# Substitutions in a nanobody against UPF0301 protein A2cp1_4106

The target is UPF0301 protein A2cp1_4106 from Anaeromyxobacter dehalogenans.

Target sequence: MPQDAPAGLAPGFLVAAPALADPNFNGSLVLMAEHHAQGALGFVVNRPGPITVADVLGGLDAGLRERAEGAGRADDPVLVGGPVQPERLWILFRPGPAAPEEGAVALGAGLALGGSRELLEALVRARDPGPYLLLLGYAGWAPLQVEREVGEGAWVPLPLQGDLVFDVPMEKRWETAVRRLGLDPAGFLVGGGGAEA

Starting nanobody, numbered sequentially rather than by an antibody scheme: QVQLVESGGGLVQPGGSLRLSCAASGRLKPILFVNWVRQPPGKGLEWVSGIIIYGGQPTYADSVEGRFTIIRDNDKKMVYLQMTSLKTEDTAVYYCAKGFLMDDGFVLKYEGQGTQVTVSS

Co-folded model of the target and the binder:
Amino acid sequence: MPQDAPAGLAPGFLVAAPALADPNFNGSLVLMAEHHAQGALGFVVNRPGPITVADVLGGLDAGLRERAEGAGRADDPVLVGGPVQPERLWILFRPGPAAPEEGAVALGAGLALGGSRELLEALVRARDPGPYLLLLGYAGWAPLQVEREVGEGAWVPLPLQGDLVFDVPMEKRWETAVRRLGLDPAGFLVGGGGAEA
Amino acid sequence: QVQLVESGGGLVQPGGSLRLSCAASGRLKPILFVNWVRQPPGKGLEWVSGIIIYGGQPTYADSVEGRFTIIRDNDKKMVYLQMTSLKTEDTAVYYCAKGFLMDDGFVLKYEGQGTQVTVSS
């Protein structure tokens, strides 16, 4: 009965339905990077962690930390991307004119993803790399799992939009995603979203 | 700056148990990402276990899963590694470290001297 997954959840977002109670994912907006027959992989993009960009960069090189401080980014949080491999660092960015092209996978909508030290150092040292954020860990789904969860209403798919990650404040990303779907964030009166009175 | 200091190593027979301790000093964020790594004689560092925020599941290298348990006690600023069913292959200097994994390997920061675990008949 499980069918081969229809393509199309990655790249994109999954918006947690209001009733989703799993503490790893309640209220979350997940950026989907991979979706194929063996499963799916994504990143929660609205859950700040206690570690800062400065903490990561200082672990690599004091000069990198100083550059991030000079750019006003040192106190930016590293996000909690999900419960799988929470030690694994990922880099999500919107390449600017000077951004490196090697070591990154384009996701569409102006977004790119990577995980190498070389990429991170290049972004920090570039004059105009564009915005970037760091994540620890990821969300994973077994074969056919994400399709079932979408079909059961736990997640609502939303097409990928780079501005949702980099131009919307973290605490407003879930609500903004819900409204872009035409839904009421309260979840009980879904009828095409609220128009202003 | 947080400094992590290990203790609790010793000599034990195969099949035995030990509990390693990692004490944090200095400023400690309420959520600490702590890893145990080890260096077997004549070999490079290998990751053993890690513990994270949010009460998520601890993680383990395949070689120790089912035998080792990492435990965090935030009130005491301690992380423990409970080792059971020890094998001669577990002989190593053990370190607790802050760190993260990237595409090309672990980036680890540890400042302690490590604690020696020797498993020998």
């Amino acid at each position: 009965m499980p069918q081969d997954a229809p393509a199309g959840l990655a790249p994109g977002f999954l918006v947690a339905a209001p009733a989703l109670a799993d503490p790893n994912f309640n209220g979350s907006l997940v950026l989907m990077a991979e979706h194929h027959a063996q499963g799916a992989l994504g990143f929660v993009v609205n859950r700040p962690g206690p570690i800062t960009v400065a903490d990561v960069l200082g672990g690599l090189d004091a000069g990198l930390r100083e550059r991030a401080e000079g750019a006003g980014r040192a106190d930016d949080p590293v996000l909690v991307g999900g419960p799988v491999q929470p030690e694994r660092l990922w880099i999500l960015f919107r390449p600017g004119p000077a951004a490196p092209e090697e070591g990154a996978v384009a996701l569409g909508a102006g977004l790119a993803l990577g995980g190498s030290r070389e990429l991170l150092e290049a972004l920090v040292r570039a004059r105009d790399p564009g915005p970037y954020l760091l994540l620890l860990g990821y969300a994973g789904w077994a074969p056919l799992q994400v399709e079932r969860e979408v079909g059961e209403g736990a997640w609502v798919p939303l097409p990928l939009q780079g501005d949702l990650v980099f131009d919307v404040p973290m605490e407003k990303r879930w609500e903004t995603a819900v409204r872009r779907l035409g839904l009421d964030p309260a979840g009980f009166l879904v009828g095409g979203g609220g128009a202003e009175a | 700056q947080v400094q992590l200091v290990e203790s609790g190593g010793g000599l034990v027979q195969p099949g035995g148990s030990l509990r390693l301790s990692c004490a944090a000093s200095g400023r400690l964020k309420p959520i600490l990402f702590v890893n145990w790594v080890r260096q077997p004689p004549g070999k490079g560092l290998e990751w053993v276990s890690g513990i994270i925020i949010y009460g998520g599941q601890p993680t383990y290298a395949d070689s120790v899963e089912g035998r080792f348990t990492i435990i965090r006690d935030n009130d005491k600023k301690m992380v423990y590694l409970q080792m059971t069913s020890l094998k001669t292959e577990d002989t190593a200097v053990y370190y607790c470290a802050k760190g993260f994994l990237m595409d090309d390997g672990f980036v680890l920061k540890y400042e302690g001297q490590g604690t020696q675990v020797t498993v020998s008949s």

All structures and binding changes here come from a model's predictions for each variant, not from measurements.

1. Q: What does Q57Y do to the starting design? A: It is predicted to weaken binding. The binder's Gln57 has no consistent contact with the target, and with tyrosine there the model cannot place the nanobody reliably. The contacts do not explain the loss, and the starting design stays.

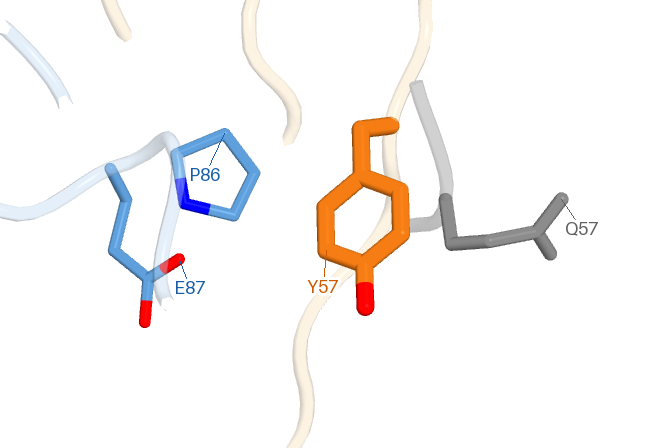
Q57Y near target Pro86 and Glu87, with the old binder laid onto the new pose, the old side chain gray, the new one orange and target residues blue. In every panel, a dashed line is a polar contact in that particular model; the description keeps to bonds found in a majority of the models.

2. Q: How does F33M fare? A: Predicted affinity increases, making this the best design so far. The binder's Phe33 rests against target Pro86 and Glu87. Met33 keeps only the Glu87 contact, but the neighboring binder Leu32 now reaches Glu87 too. A slimmer, flexible side chain may let this target loop settle more comfortably.

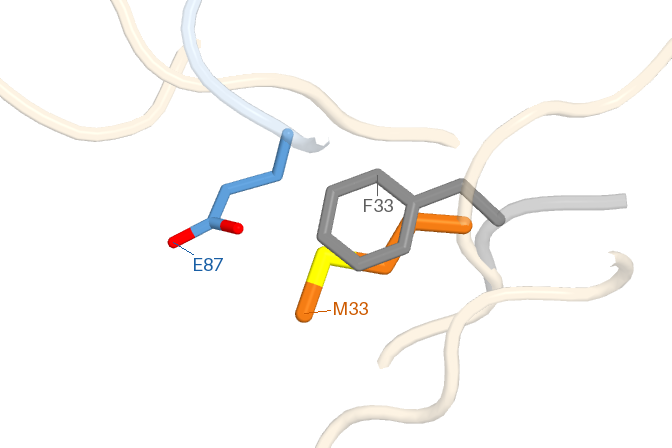
F33M beside target Glu87, with the old binder laid onto the new pose.

3. Q: What follows from L101R? A: The design is slightly more likely to bind, by the model, and the substitution is kept. Both residues form backbone hydrogen bonds with target Glu87 and Leu89 and lie against Glu87 and Arg88. Arginine adds a salt bridge to Glu87, which may account for the small gain, while binder Leu32 loses its contact there.

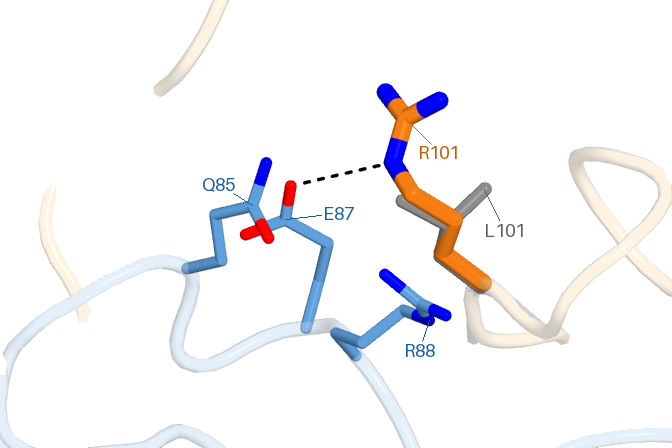
L101R with target Gln85, Glu87 and Arg88.

4. Q: What about P30N+R101H+D103N+K109H? A: Predicted affinity decreases sharply, and the set is dropped. Beforehand, binder Pro30 grazes target Asp55, binder Lys109 meets target Gly59, and binder Arg101 and Asp103 form salt bridges with target Glu87 and Arg88, respectively. Afterward, the model finds no convincing arrangement. Removing both charge pairs could contribute, but no single substitution can be blamed.

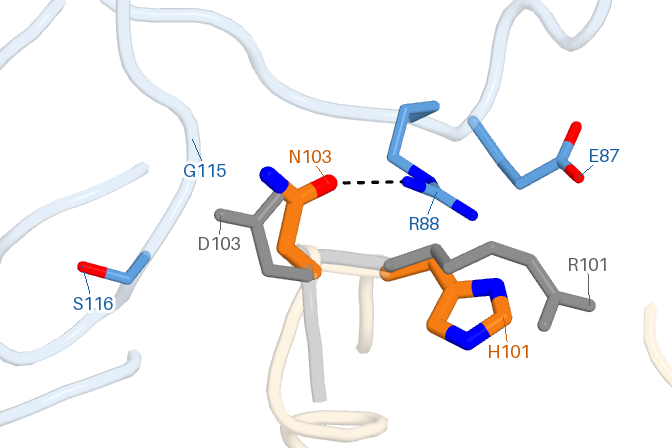
R101H+D103N with target Glu87, Arg88, Gly115 and Ser116.

5. Q: What does the added hydroxyl of F100Y do? A: It is predicted to be neutral, so Phe100 stays. Either ring sits against the target's hydrophobic Val56, Leu60 and Leu89. Tyrosine adds a hydrogen bond to the Val56 backbone, and binder Arg101 gains one to target Gln85. These bonds may only repay the cost of taking polar groups out of water.

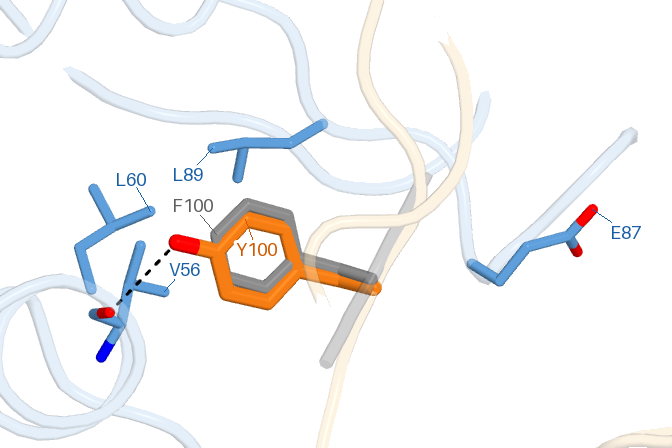
F100Y among target Val56, Leu60, Glu87 and Leu89.

6. Q: Binder Met33 lies against target Glu87, so what happens with M33K? A: It is predicted to weaken binding greatly, and Met33 remains. Lysine could in principle pair with the glutamate, yet the model no longer settles on a bound position. One possibility is that the site is too enclosed to accommodate a charge.

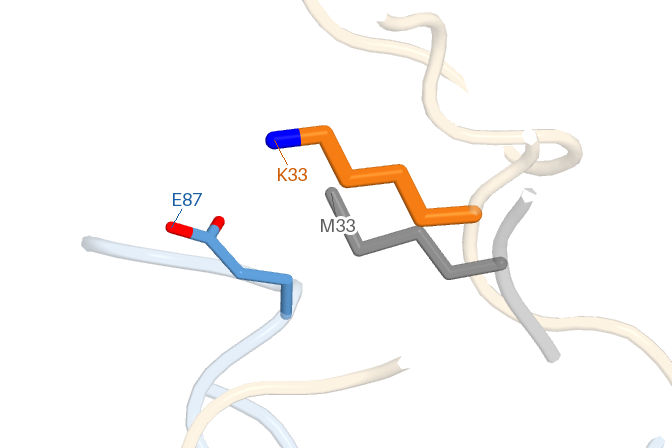
M33K beside target Glu87.

7. Q: How does P30S+L32V+Y54F+V107Y compare? A: It is predicted to strengthen binding, and all four carry forward. Binder Val32 keeps leucine's contacts with target Ile51 and Leu136 and adds Glu87. Binder Tyr54 lies against target Pro50 and Ile51, whereas its replacement only brushes Pro86, and binder Lys29 picks up Pro50. In the binder, position 30 remains marginal, and Tyr107 meets target Leu60 and Arg117 just as valine does. The gain belongs to the set as a whole.

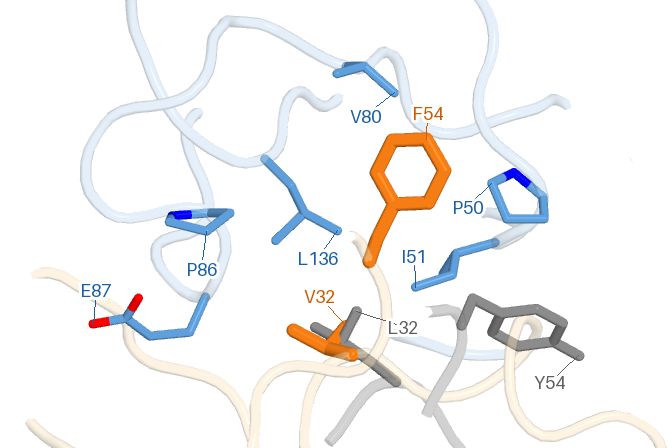
L32V+Y54F with target Pro50, Ile51, Val80, Pro86, Glu87 and Leu136.

8. Q: What comes of D103G? A: The design is less likely to bind, by the model, so Asp103 stays. Glycine preserves the backbone hydrogen bond with target Gly115 but gives up the salt bridge to Arg88 and the packing against Gly115 and Ser116. A new contact between binder Met102 and target Ile91 apparently does not compensate. Glycine may also loosen the binder's loop.

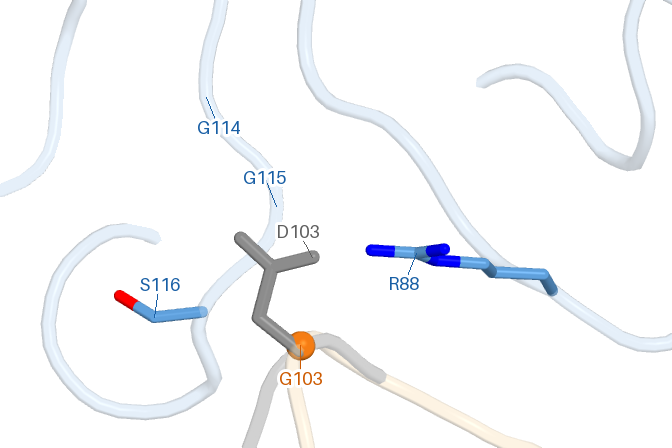
D103G with target Arg88, Gly114, Gly115 and Ser116.

9. Q: M102I trades one hydrophobic side chain for another; with what result? A: It is predicted to be strongly deleterious and is discarded. Binder Met102 reaches target Leu60, Leu89, Gly115, Ser116, Arg117 and Leu120, of which isoleucine retains only Leu89, Ser116 and Arg117. A shorter side chain, branched near the backbone, probably cannot extend as far into this site. Binder Asp103, Tyr107 and Lys109 also lose contacts, and gains elsewhere, including a salt bridge from binder Arg27 to target Asp55, do not rescue the design.

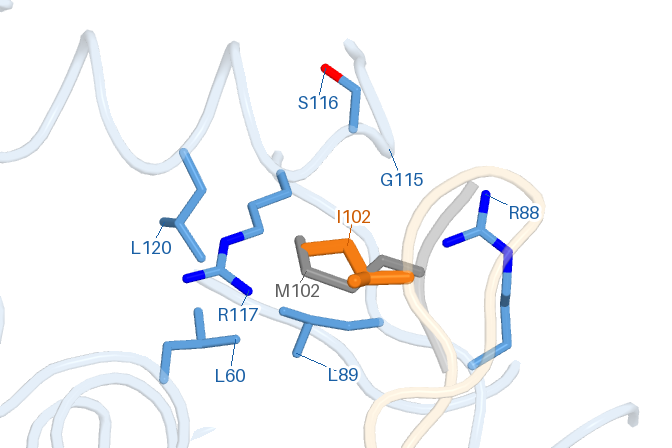
M102I among target Leu60, Leu89, Gly115, Ser116, Arg117 and Leu120.

10. Q: What does R101H do on its own? A: Predicted affinity hardly moves, and Arg101 stays. Histidine loses the salt bridge to target Glu87 but keeps the backbone hydrogen bonds to Glu87 and Leu89 and the packing against Glu87 and Arg88. The bridge therefore seems a minor contributor, and this substitution alone is unlikely to explain round 4.

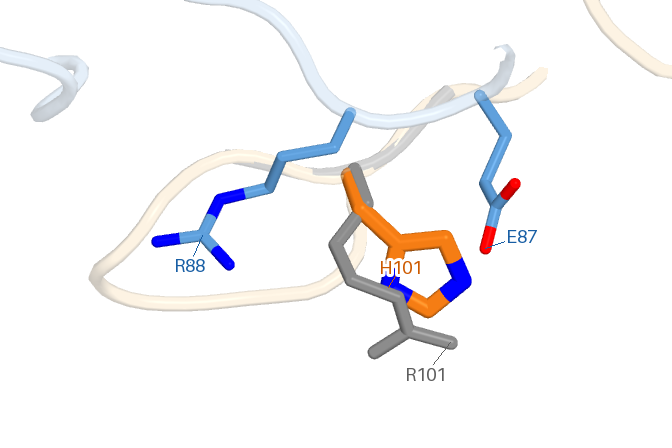
R101H beside target Glu87 and Arg88.

11. Q: How does the model respond to V32I? A: It predicts about the same binding, so Val32 remains. Both side chains touch target Ile51, Glu87 and Leu136, and the extra carbon finds no new partner. Binder Lys29 slips off target Pro50 at no evident cost.

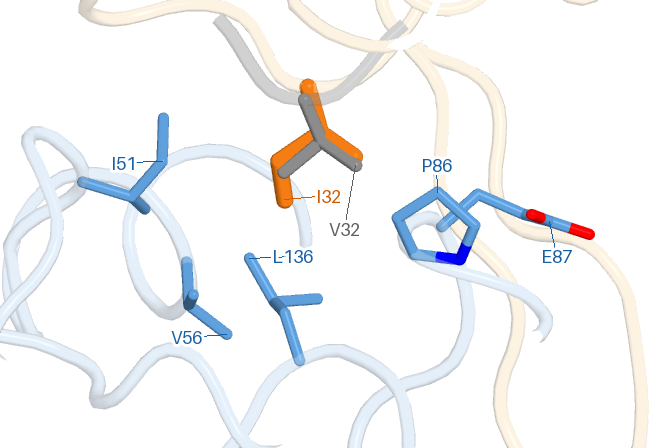
V32I among target Ile51, Val56, Pro86, Glu87 and Leu136.

12. Q: Where does I52V+F100V+D103G+Y107E lead? A: The combination is predicted to be neutral and is not adopted. Binder Val52 keeps isoleucine's contacts with target Pro86 and Glu87, while binder Val100 only skims the hydrophobic patch that phenylalanine covers. The salt bridges to target Arg88 and Glu87 disappear, but binder Glu107 forms one with target Arg117. Since D103G alone is predicted to be deleterious, something here seems to compensate, possibly that new pair, though no variant isolates it.

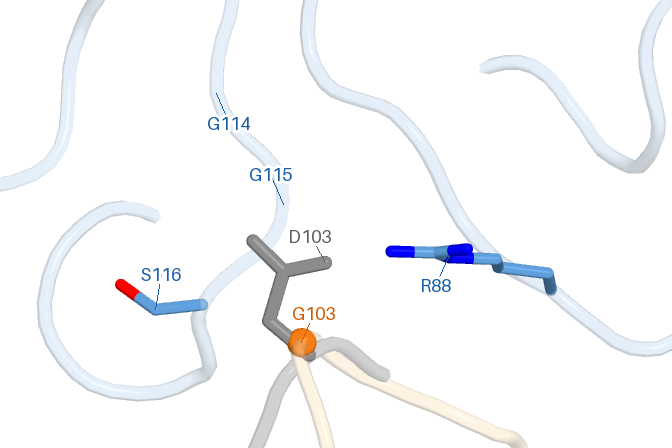
D103G, from the combined substitutions, with target Arg88, Gly114, Gly115 and Ser116.

13. Q: And R101W? A: Predicted affinity decreases steeply, leaving Arg101 in place. Tryptophan keeps the backbone hydrogen bonds and local packing and loses the salt bridge to target Glu87, but so does histidine, without penalty. The bulky ring may instead disturb the wider fit, since binder Val32 loses target Glu87 and binder Lys109 loses its hydrogen bond to target Gly58.

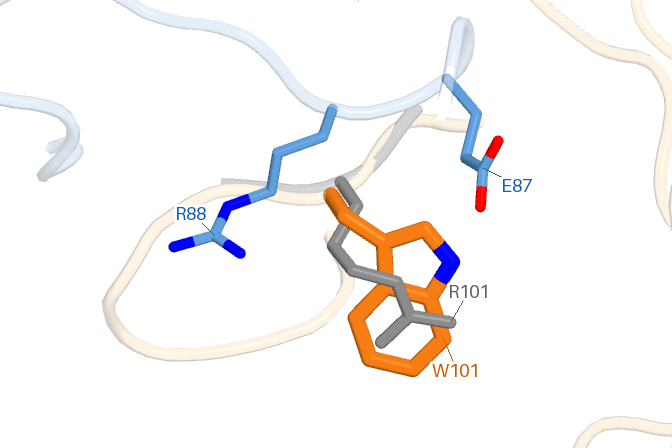
R101W beside target Glu87 and Arg88.

14. Q: What is the effect of Y107K? A: The design is about as likely to bind, by the model, and lysine is not adopted. Like tyrosine, it lies against target Leu60 and Arg117, despite sharing the arginine's charge. Its hydrocarbon stem may supply the contact while its tip stays in water.

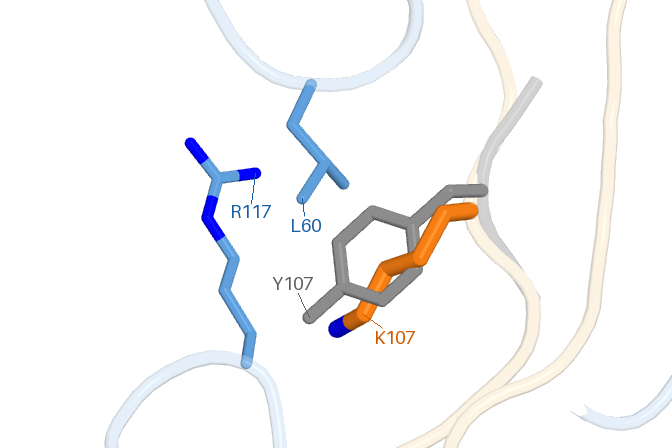
Y107K with target Leu60 and Arg117.

15. Q: How does V32W turn out? A: It is predicted to weaken binding, so Val32 stays. Tryptophan keeps target Leu136 but exchanges Ile51 and Glu87 for Pro50, Val80 and Pro86, with a hydrogen bond to the Pro86 backbone. Like charges also draw together: binder Arg101 with target Arg88, and binder Asp104 with target Glu118. The large ring seems to win its contacts by shifting the rest of the interface.

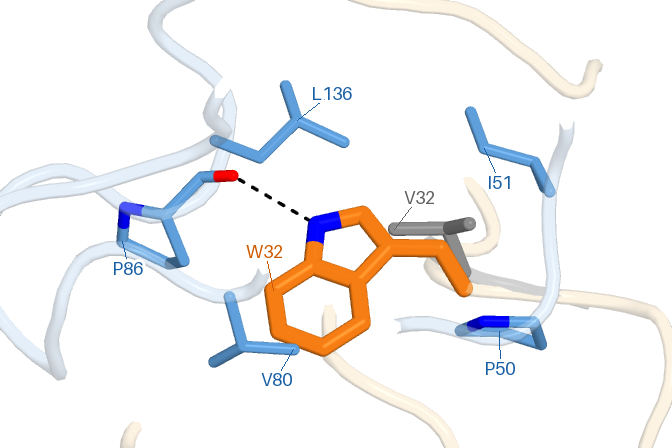
V32W with target Pro50, Ile51, Val80, Pro86 and Leu136, the old binder laid onto the new pose.

16. Q: What happens with K29T? A: Predicted affinity is essentially unchanged, and Lys29 is retained. Lysine leans on target Pro50, whereas threonine only grazes Pro50 and Ile51. As in round 11, that contact appears dispensable.

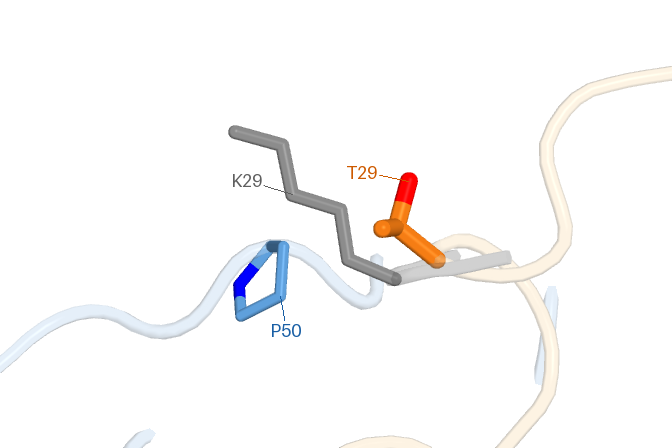
K29T beside target Pro50.

17. Q: What does M33H bring? A: The design is far less likely to bind, by the model, so Met33 stays. Methionine makes only light contact with target Glu87 in the best design so far, yet histidine leaves the model without a reliable complex. That contact cannot explain so large a loss. Taken with the lysine and phenylalanine results, it suggests a preference for a flexible, nonpolar side chain.

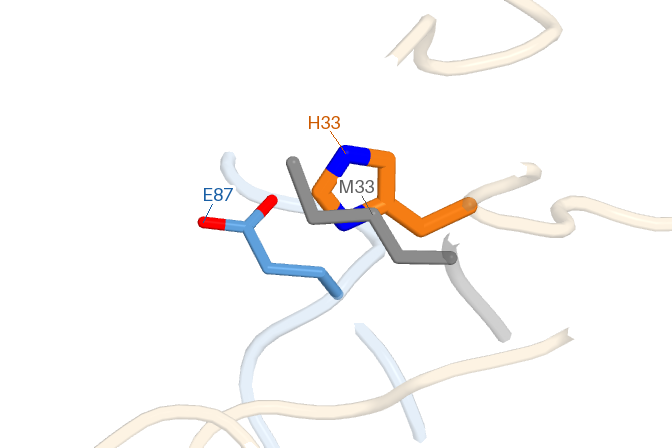
M33H beside target Glu87.

18. Q: How does Y107M fare? A: It is predicted to be slightly beneficial and is kept. Tyrosine touches target Leu60 and Arg117, and methionine only Leu60. A pliable nonpolar chain may suit that leucine, but the contacts offer no clear reason for the gain.

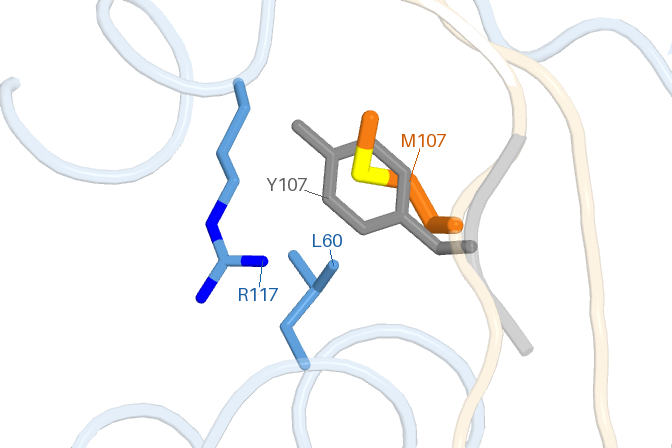
Y107M with target Leu60 and Arg117.

The best design overall is that of round 18, carrying P30S+L32V+F33M+Y54F+L101R+V107M. By the model, it is far more likely to bind than the starting nanobody, although confidence in its predicted interface is only moderate.

Final sequence: QVQLVESGGGLVQPGGSLRLSCAASGRLKSIVMVNWVRQPPGKGLEWVSGIIIFGGQPTYADSVEGRFTIIRDNDKKMVYLQMTSLKTEDTAVYYCAKGFRMDDGFMLKYEGQGTQVTVSS

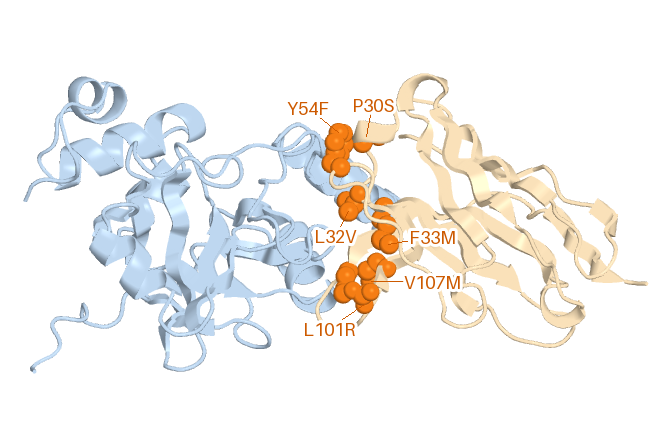
The whole final complex, with the target pale blue, the binder pale orange and side chains that differ from the start as orange spheres.

What, then, does this target want from a binder? The predictions favor an interface carried by binder residues 100 to 103, with backbone hydrogen bonds to target Glu87, Leu89 and Gly115. Position 100 takes phenylalanine or tyrosine against target Val56, Leu60 and Leu89, with valine tolerated in one combination. Position 101 suits arginine or histidine beside target Glu87. Position 102 favors long, unbranched methionine reaching target Leu120, and position 103 favors aspartate paired with target Arg88, though other substitutions can offset its loss.

Around that core, the model prefers methionine at binder position 33 and valine or isoleucine at 32, against target Ile51 and Leu136. Binder positions 29 and 107 are more forgiving, with methionine slightly ahead at 107. The predictions argue against tryptophan at 32 or 101, lysine or histidine at 33, isoleucine at 102, and glycine as a lone substitution at 103.